# Design review: a minibinder against PpsA

The target was phthiocerol/phenolphthiocerol synthesis polyketide synthase type I PpsA from Planctomycetia, possibly a single domain of it.

Target sequence: MTAEPSGPSGDAPKSAEEIQDWIIDYLAKELDTSPNSIDPSATFDSFALDSATAIGMTGDMENWLGKRIDPTIVYDYPTIEEFSSYLAGEK

The site was mostly helical. Target residues S51, A52, I55, G59, E62 and N63 formed one side, and P71, T72, Y75 and D76 the other, with the loop residues R68, I69 and D70 between them in sequence.

The 68-residue starting binder: SRERRRRLLRAIEKELRELRSGLFEVLRALARAESGEERARLAYMASLLARFHGEFVDKYEAVEAELN

Folding the sequences together gives this model.
């Protein structure tokens, strides 16, 4: 299956899979562990991140995505995969 | 449920206290920073903490209104 290469796709948003992978890689670095040990169905709470780390990660993600993220969506989409899917399907 | 919403309000209050404490710590560090690079990093972090604090205040008020 090939991606559409033309037109406005040059500024296409990140996919849910790309966002999920970005978060997993970020957490793995923060926790000094393998990305393979990060379960995408786990809640963010399960990683026991302090607020400064969580806020910094969200800010880095905004820079990477090129758009603002409402951090309170974590209360509605608490797992890595849910959060990633919400951001990819931005409404 | 009302009980779930009350637990959420307590979680948001805790987050708000942590964000305020973090902002105070960053502003203190900014006052003592010795390089432009360090000052820029701390200013960015302060602006992010302040913005996120506002987002969590807005969420608190929205959830609180639902308990009415």
């Amino acid at each position: 299956m090939t991606a559409e290469p033309s037109g406005p796709s040059g500024d296409a948003p990140k996919s849910a899979e790309e966002i999920q992978d970005w978060i997993i890689d970020y957490l793995a670095k923060e926790l000094d562990t393998s990305p393979n040990s990060i379960d995408p169905s786990a809640t963010f709470d399960s990683f026991a991140l302090d607020s400064a780390t969580a806020i910094g990660m969200t800010g880095d993600m905004e820079n990477w995505l090129g758009k603002r993220i409402d951090p309170t969506i974590v209360y509605d989409y608490p797992t890595i995969e849910e959060f990633s899917s919400y951001l990819a399907g931005e409404k | 449920s009302r009980e779930r919403r009350r637990r959420l309000l307590r979680a948001i209050e805790k987050e708000l206290r942590e964000l305020r404490s973090g902002l105070f710590e960053v502003l203190r560090a900014l006052a003592r920073a010795e390089s432009g690079e360090e000052r820029a990093r701390l200013a960015y972090m302060a602006s992010l903490l302040a913005r996120f604090h506002g987002e969590f205040v807005d969420k608190y008020e929205a959830v609180e209104a639902e308990l009415n």

The binder met the site with two helices. Each candidate was made from the best design so far, called the template, and compared with it. All structures and outcomes here were computed, and none was measured in an experiment.

## 1. Positions 12 and 59

The first candidate changed I to W at position 12 and K to S at position 59. In the first helix, I12 had packed against target Y75; in the second, K59 had touched target T72 and formed a salt bridge with target D76. Predicted affinity was lower. W12 reached both T72 and Y75 on the target, but S59 only grazed T72. Losing the salt bridge may have outweighed the contacts gained here and elsewhere.

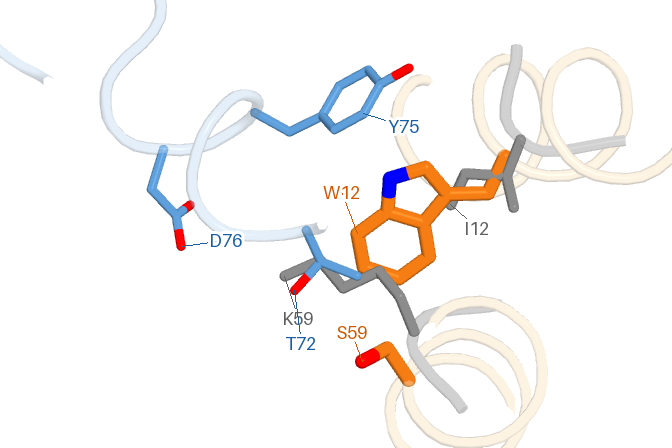
I to W at position 12 and K to S at position 59, with old side chains gray, new ones orange, and target T72, Y75 and D76 blue. The close-ups each come from a single predicted structure, whose polar contacts are dashed; the text counts only contacts that most of the models share.

## 2. Positions 24 and 52

F to A at position 24 came with F to V at position 52. F24 had made no lasting target contact, while F52, in the second helix, had rested on target I55, T58 and P71. The pair lowered predicted affinity. V52 kept target I55 and P71 but lost T58. Either the smaller contact or an effect of A24 on the binder's own packing could have been responsible.

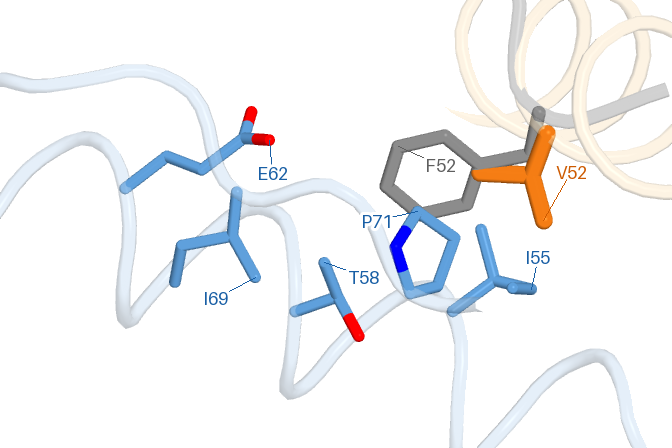
F to V at position 52, beside target I55, T58 and P71.

## 3. Positions 12 and 56

This candidate changed I to L at position 12, next to target Y75, and F to T at position 56, where the ring had covered target P71, T72 and Y75. Predicted affinity was much lower. L12 still met target Y75, whereas T56 only brushed target T72, which made the missing ring the likelier cause.

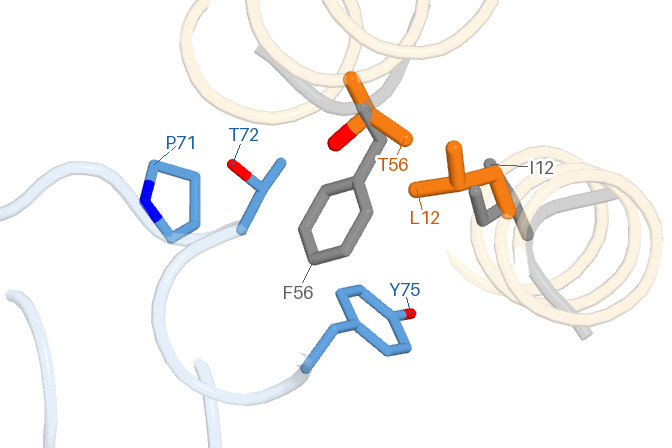
F to T at position 56 and I to L at position 12, with target P71, T72 and Y75.

## 4. Position 51

The only change was R to L at position 51, in the second helix. The arginine had formed a salt bridge with target E62 and lain against target R68 despite their like charges. Predicted affinity fell sharply, and the binder could not be placed reliably. Leucine cannot pair with a carboxylate, so the result suggested that the bridge helped anchor the binder.

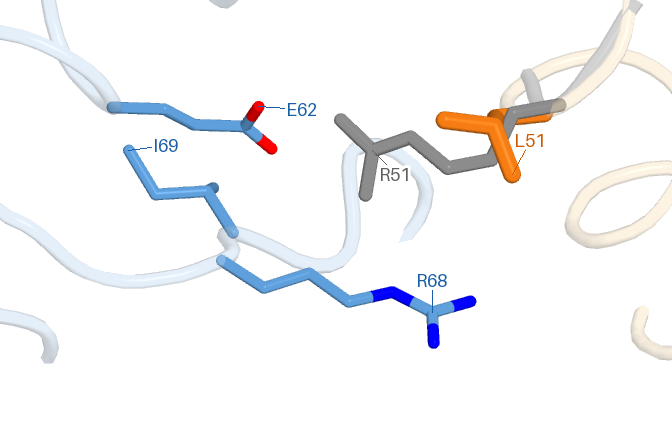
R to L at position 51, overlaid on the template's pose near target E62, R68 and I69.

## 5. Position 55

One helical turn along, E was changed to Q at position 55. The glutamate had touched target P71 and paired with target R68, but also sat near the negative charge of target D70. Predicted affinity was higher, and this candidate became the template. Q55 kept the contact with target P71 and gave up the salt bridge. Relief from repulsion was probably worth more than the lost pairing.

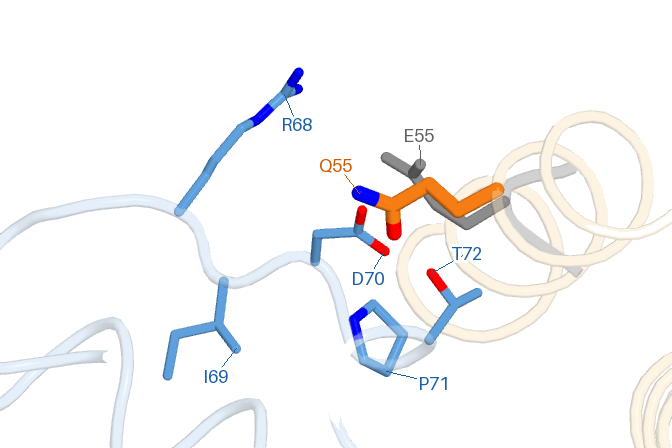
E to Q at position 55, beside target R68, D70 and P71.

## 6. Position 56

F to H at position 56 replaced the ring lying on target P71, T72 and Y75. The change raised predicted affinity and was carried forward. H56 touched the same residues, so the contacts did not explain the gain. A smaller, more polar ring may have suited the hydroxyl-bearing side chains there.

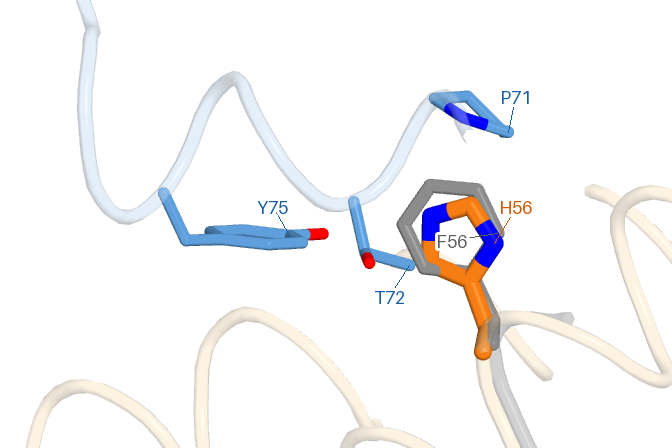
F to H at position 56, with target P71, T72 and Y75.

## 7. Positions 8, 44, 45 and 52

The changes were L to I at position 8, Y to L at position 44, M to V at position 45 and F to S at position 52. L8 had packed against target Y75, and F52 against target I55, T58 and P71. Y44 had only skimmed target G59 and N63, and M45 target I55.

Predicted affinity came out far lower. I8 retained its contact, L44 and V45 made no lasting ones, and S52 reached only target I55. A small polar serine plausibly left target P71 poorly covered, although its effect was not isolated.

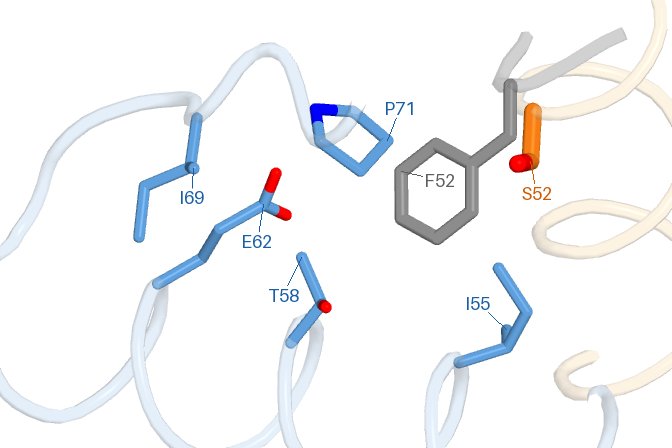
F to S at position 52, near target I55, T58 and P71.

## 8. Positions 8, 12, 19 and 48

This candidate combined L to G at position 8, I to A at position 12, L to P at position 19 and L to M at position 48. L8 and I12 had contacted target Y75, L19 target I55, and L48 target I55 and G59. A large drop in predicted affinity followed, with no dependable binding arrangement. Glycine and alanine remove hydrophobic bulk, and glycine and proline destabilize helices, so the first helix probably suffered in both packing and shape.

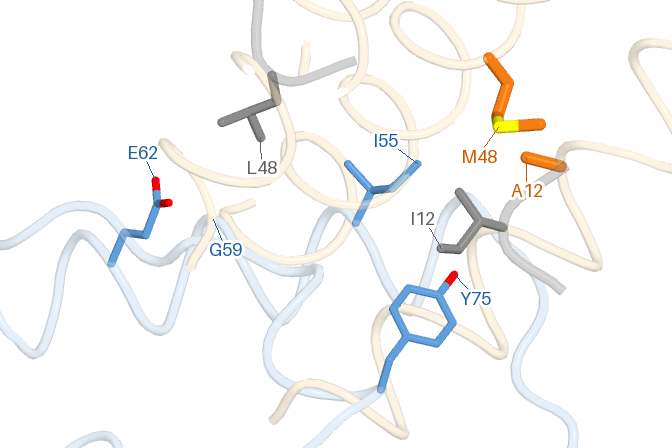
L to M at position 48 and I to A at position 12, overlaid on the template's pose with target I55, G59 and Y75.

## 9. Positions 15, 21, 52 and 56

E to P at position 15 and S to E at position 21 accompanied F to N at position 52 and H to F at position 56. E15 had grazed target Y75, and S21 had no regular partner. F52 had covered target I55, T58 and P71, and H56 target P71, T72 and Y75.

The candidate had much lower predicted affinity. Among these positions, only 52 changed partners, keeping just target I55. A polar residue there, a proline within the first helix and the reversal of the histidine change could all have contributed.

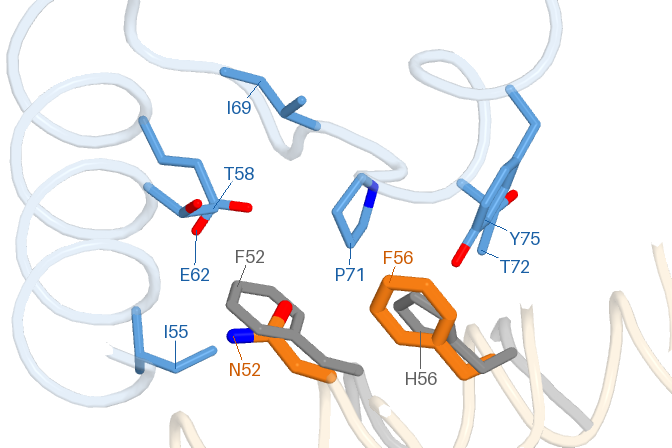
F to N at position 52 and H to F at position 56, with target I55, P71, T72 and Y75.

## 10. Position 55

Q to F at position 55 replaced a glutamine that lay against target D70 and P71 in this template. Predicted affinity declined. F55 kept both contacts and added target R68, but a nonpolar ring was probably a poor partner for this charged loop.

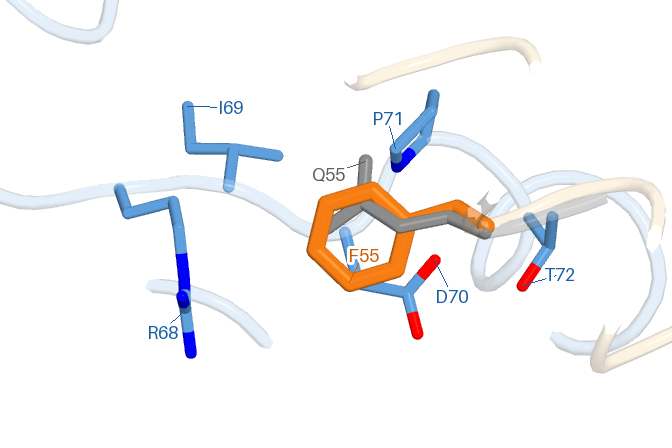
Q to F at position 55, beside target R68, D70 and P71.

## 11. Position 56

Next came H to K at position 56, where histidine had met target P71, T72 and Y75. Predicted affinity was far lower, and the binder's placement became uncertain. A flexible, charged chain apparently could not substitute for a flat ring, consistent with the threonine result in candidate 3.

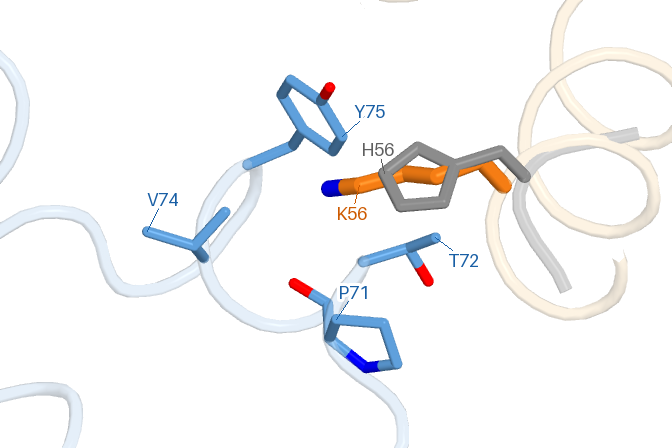
H to K at position 56, overlaid on the template's pose near target P71, T72 and Y75.

## 12. Positions 8 and 52

L to I at position 8 was paired with F to V at position 52. L8 had touched target Y75, and F52 target I55, T58 and P71. Predicted affinity rose, and both changes entered the template.

I8 stayed on target Y75, and V52 on target I55 and P71. Binder R4 gained a salt bridge to target D76, E15 a hydrogen bond to target S51, and Q55 one to the backbone of target I69, while Q55 and H56 left target P71. The binder seemed to have settled differently around a smaller but still hydrophobic residue. The same valine had appeared in candidate 2 with the opposite outcome, so the accompanying change or the template evidently mattered.

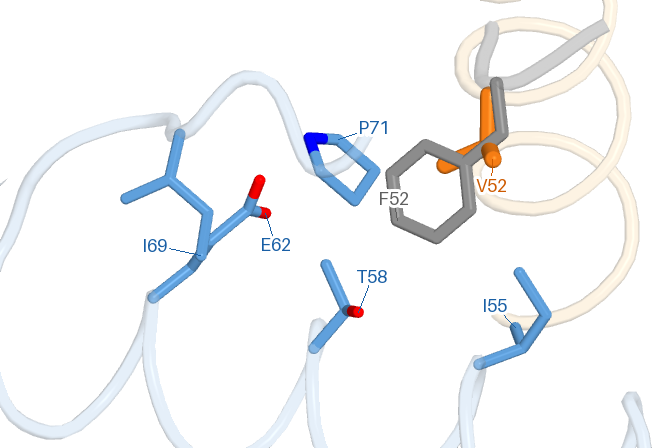
F to V at position 52, with target I55, I69 and P71.

## 13. Positions 12 and 15

The first helix received I to M at position 12 and E to R at position 15. I12 had leaned on target Y75, and E15 had hydrogen-bonded to target S51. Together they gave lower predicted affinity. Both new residues kept those contacts, and binder R51 and H56 gained hydrogen bonds, so the contacts left the decline unexplained.

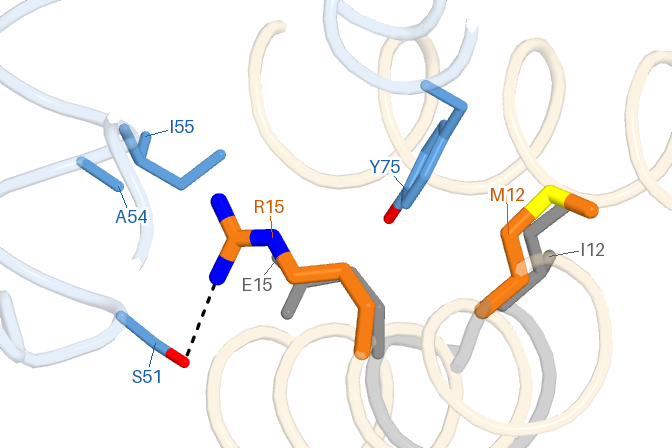
E to R at position 15 and I to M at position 12, near target S51, I55 and Y75.

## 14. Positions 55 and 59

This candidate changed Q to Y at position 55 and K to Y at position 59. Q55 had bonded to the backbone of target I69 and touched target D70; K59 had lain along target T72 and Y75 and paired with target D76. Predicted affinity dropped steeply. Y55 met target D70 and P71 without the backbone bond, Y59 replaced the salt bridge with a hydrogen bond, and H56 lost target Y75. The added bulk apparently did not compensate for these losses.

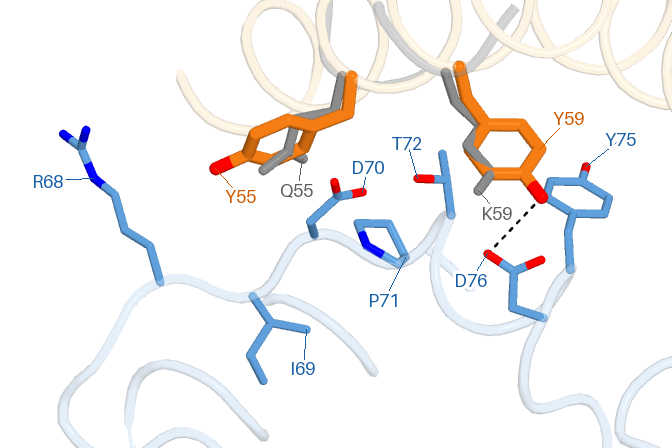
Q to Y at position 55 and K to Y at position 59, with target I69, D70, P71, Y75 and D76.

## 15. Position 59

K to Y at position 59 was then made alone, replacing the lysine that contacted target T72, Y75 and D76. Predicted affinity was again much lower. Y59 preserved the packing and hydrogen-bonded to target D76, which pointed to the lost positive charge as the likely cause.

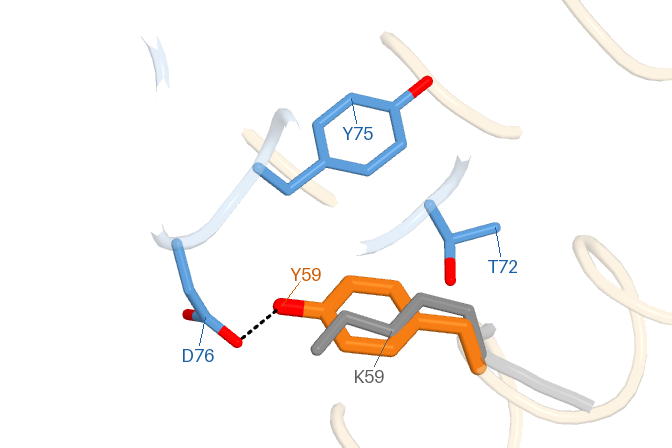
K to Y at position 59, beside target T72, Y75 and D76.

## 16. Position 50

A to K at position 50 altered a second-helix residue with no persistent target contact. Predicted affinity was essentially unchanged, and the template was retained. K50 also found no partner. Binder R4 lost its salt bridge to target D76, suggesting that this pairing contributed little.

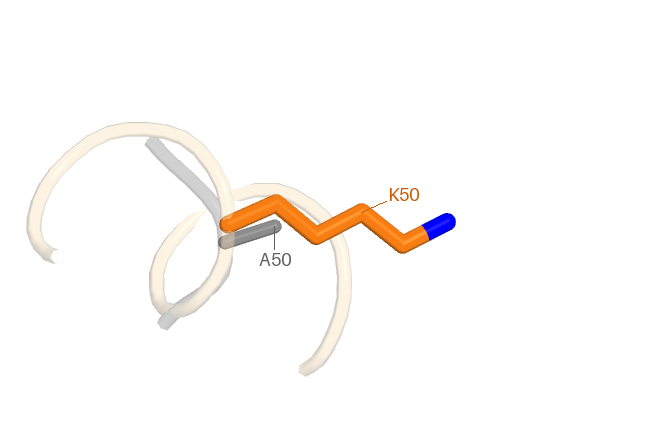
A to K at position 50, with no target residue near enough to show.

## 17. Positions 22, 41, 49 and 68

The changes were G to L at position 22, R to A at position 41, L to I at position 49 and N to Q at position 68. Of the old residues, only L49 had consistently touched the target, at I55. Predicted affinity was higher, and all four were kept.

L22 reached target A52 and I55 from the first helix, I49 held its contact, and A41 and Q68 remained off the interface. The bridge from binder R4 to target D76 was lost. Leucine plausibly added hydrophobic coverage and steadied the helix relative to glycine, but no candidate tested it alone.

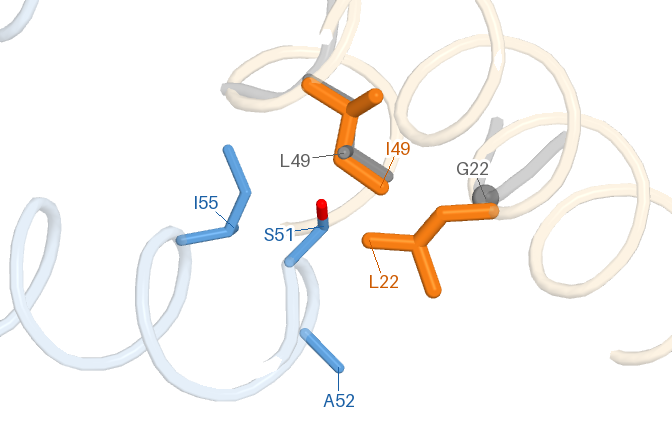
G to L at position 22 and L to I at position 49, with target S51, A52 and I55.

## 18. Positions 19, 22, 49 and 59

This candidate combined L to F at position 19, L to Q at position 22, I to V at position 49 and K to R at position 59. L19, L22 and I49 had surrounded target I55, with L22 also on target A52; K59 had contacted target T72, Y75 and D76.

Predicted affinity went down. F19 added target S51 and V49 kept target I55, but Q22 and the unchanged V52 lost contact with that isoleucine. R59 preserved the salt bridge without touching target Y75. Thinner hydrophobic coverage was a plausible cause, though it could not be assigned to one change.

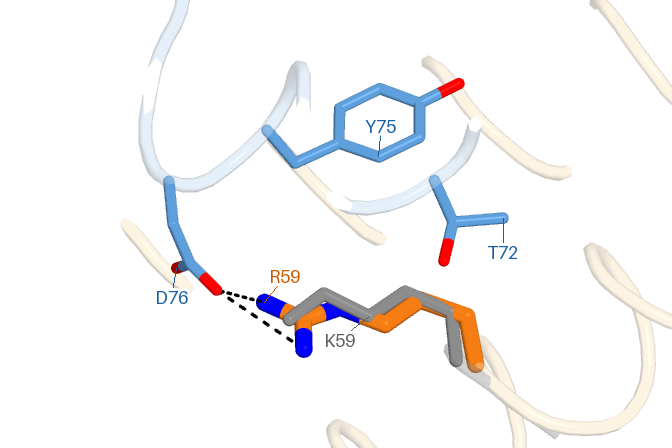
K to R at position 59, beside target T72, Y75 and D76.

## The final design

Candidate 17 was the best overall, with far higher predicted affinity than the starting binder. It carried I8, L22, A41, I49, V52, Q55, H56 and Q68, accumulated from candidates 5, 6, 12 and 17, and its interface was predicted with confidence.

Final sequence: SRERRRRILRAIEKELRELRSLLFEVLRALARAESGEERAALAYMASLIARVHGQHVDKYEAVEAELQ

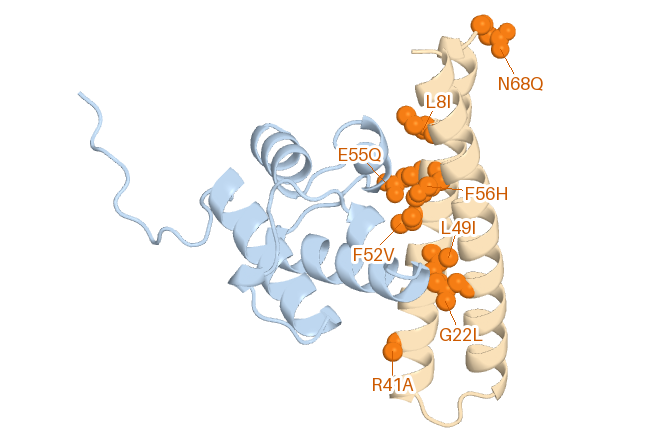
The final complex, with the target pale blue, the binder pale orange and side chains that differ from the start as orange spheres.

## What the target wanted

The predictions favored aliphatic side chains around target I55, supplied by binder L19, L22, M45, L48, I49 and V52, and against target Y75, supplied by I8 and I12. At position 52, they favored a hydrophobic residue that also reached target P71. These preferences came from combined changes and were therefore less certain.

Single changes gave firmer evidence along the second helix. The predictions favored arginine at position 51 opposite target E62, lysine at 59 opposite target D76, neutral, polar glutamine at 55 beside the charged loop, and a ring at 56, with histidine ahead of phenylalanine. Binder E15 and E18 also hydrogen-bonded to target S51, though neither was tested alone.

The predictions disfavored removing the positive charge at 51 or 59, placing an acid or aromatic ring at 55, and losing the ring at 56. Candidates with small polar residues at 52 or proline in the first helix also fared poorly. Extra contacts alone did not ensure higher predicted affinity when they came with a poorer chemical match.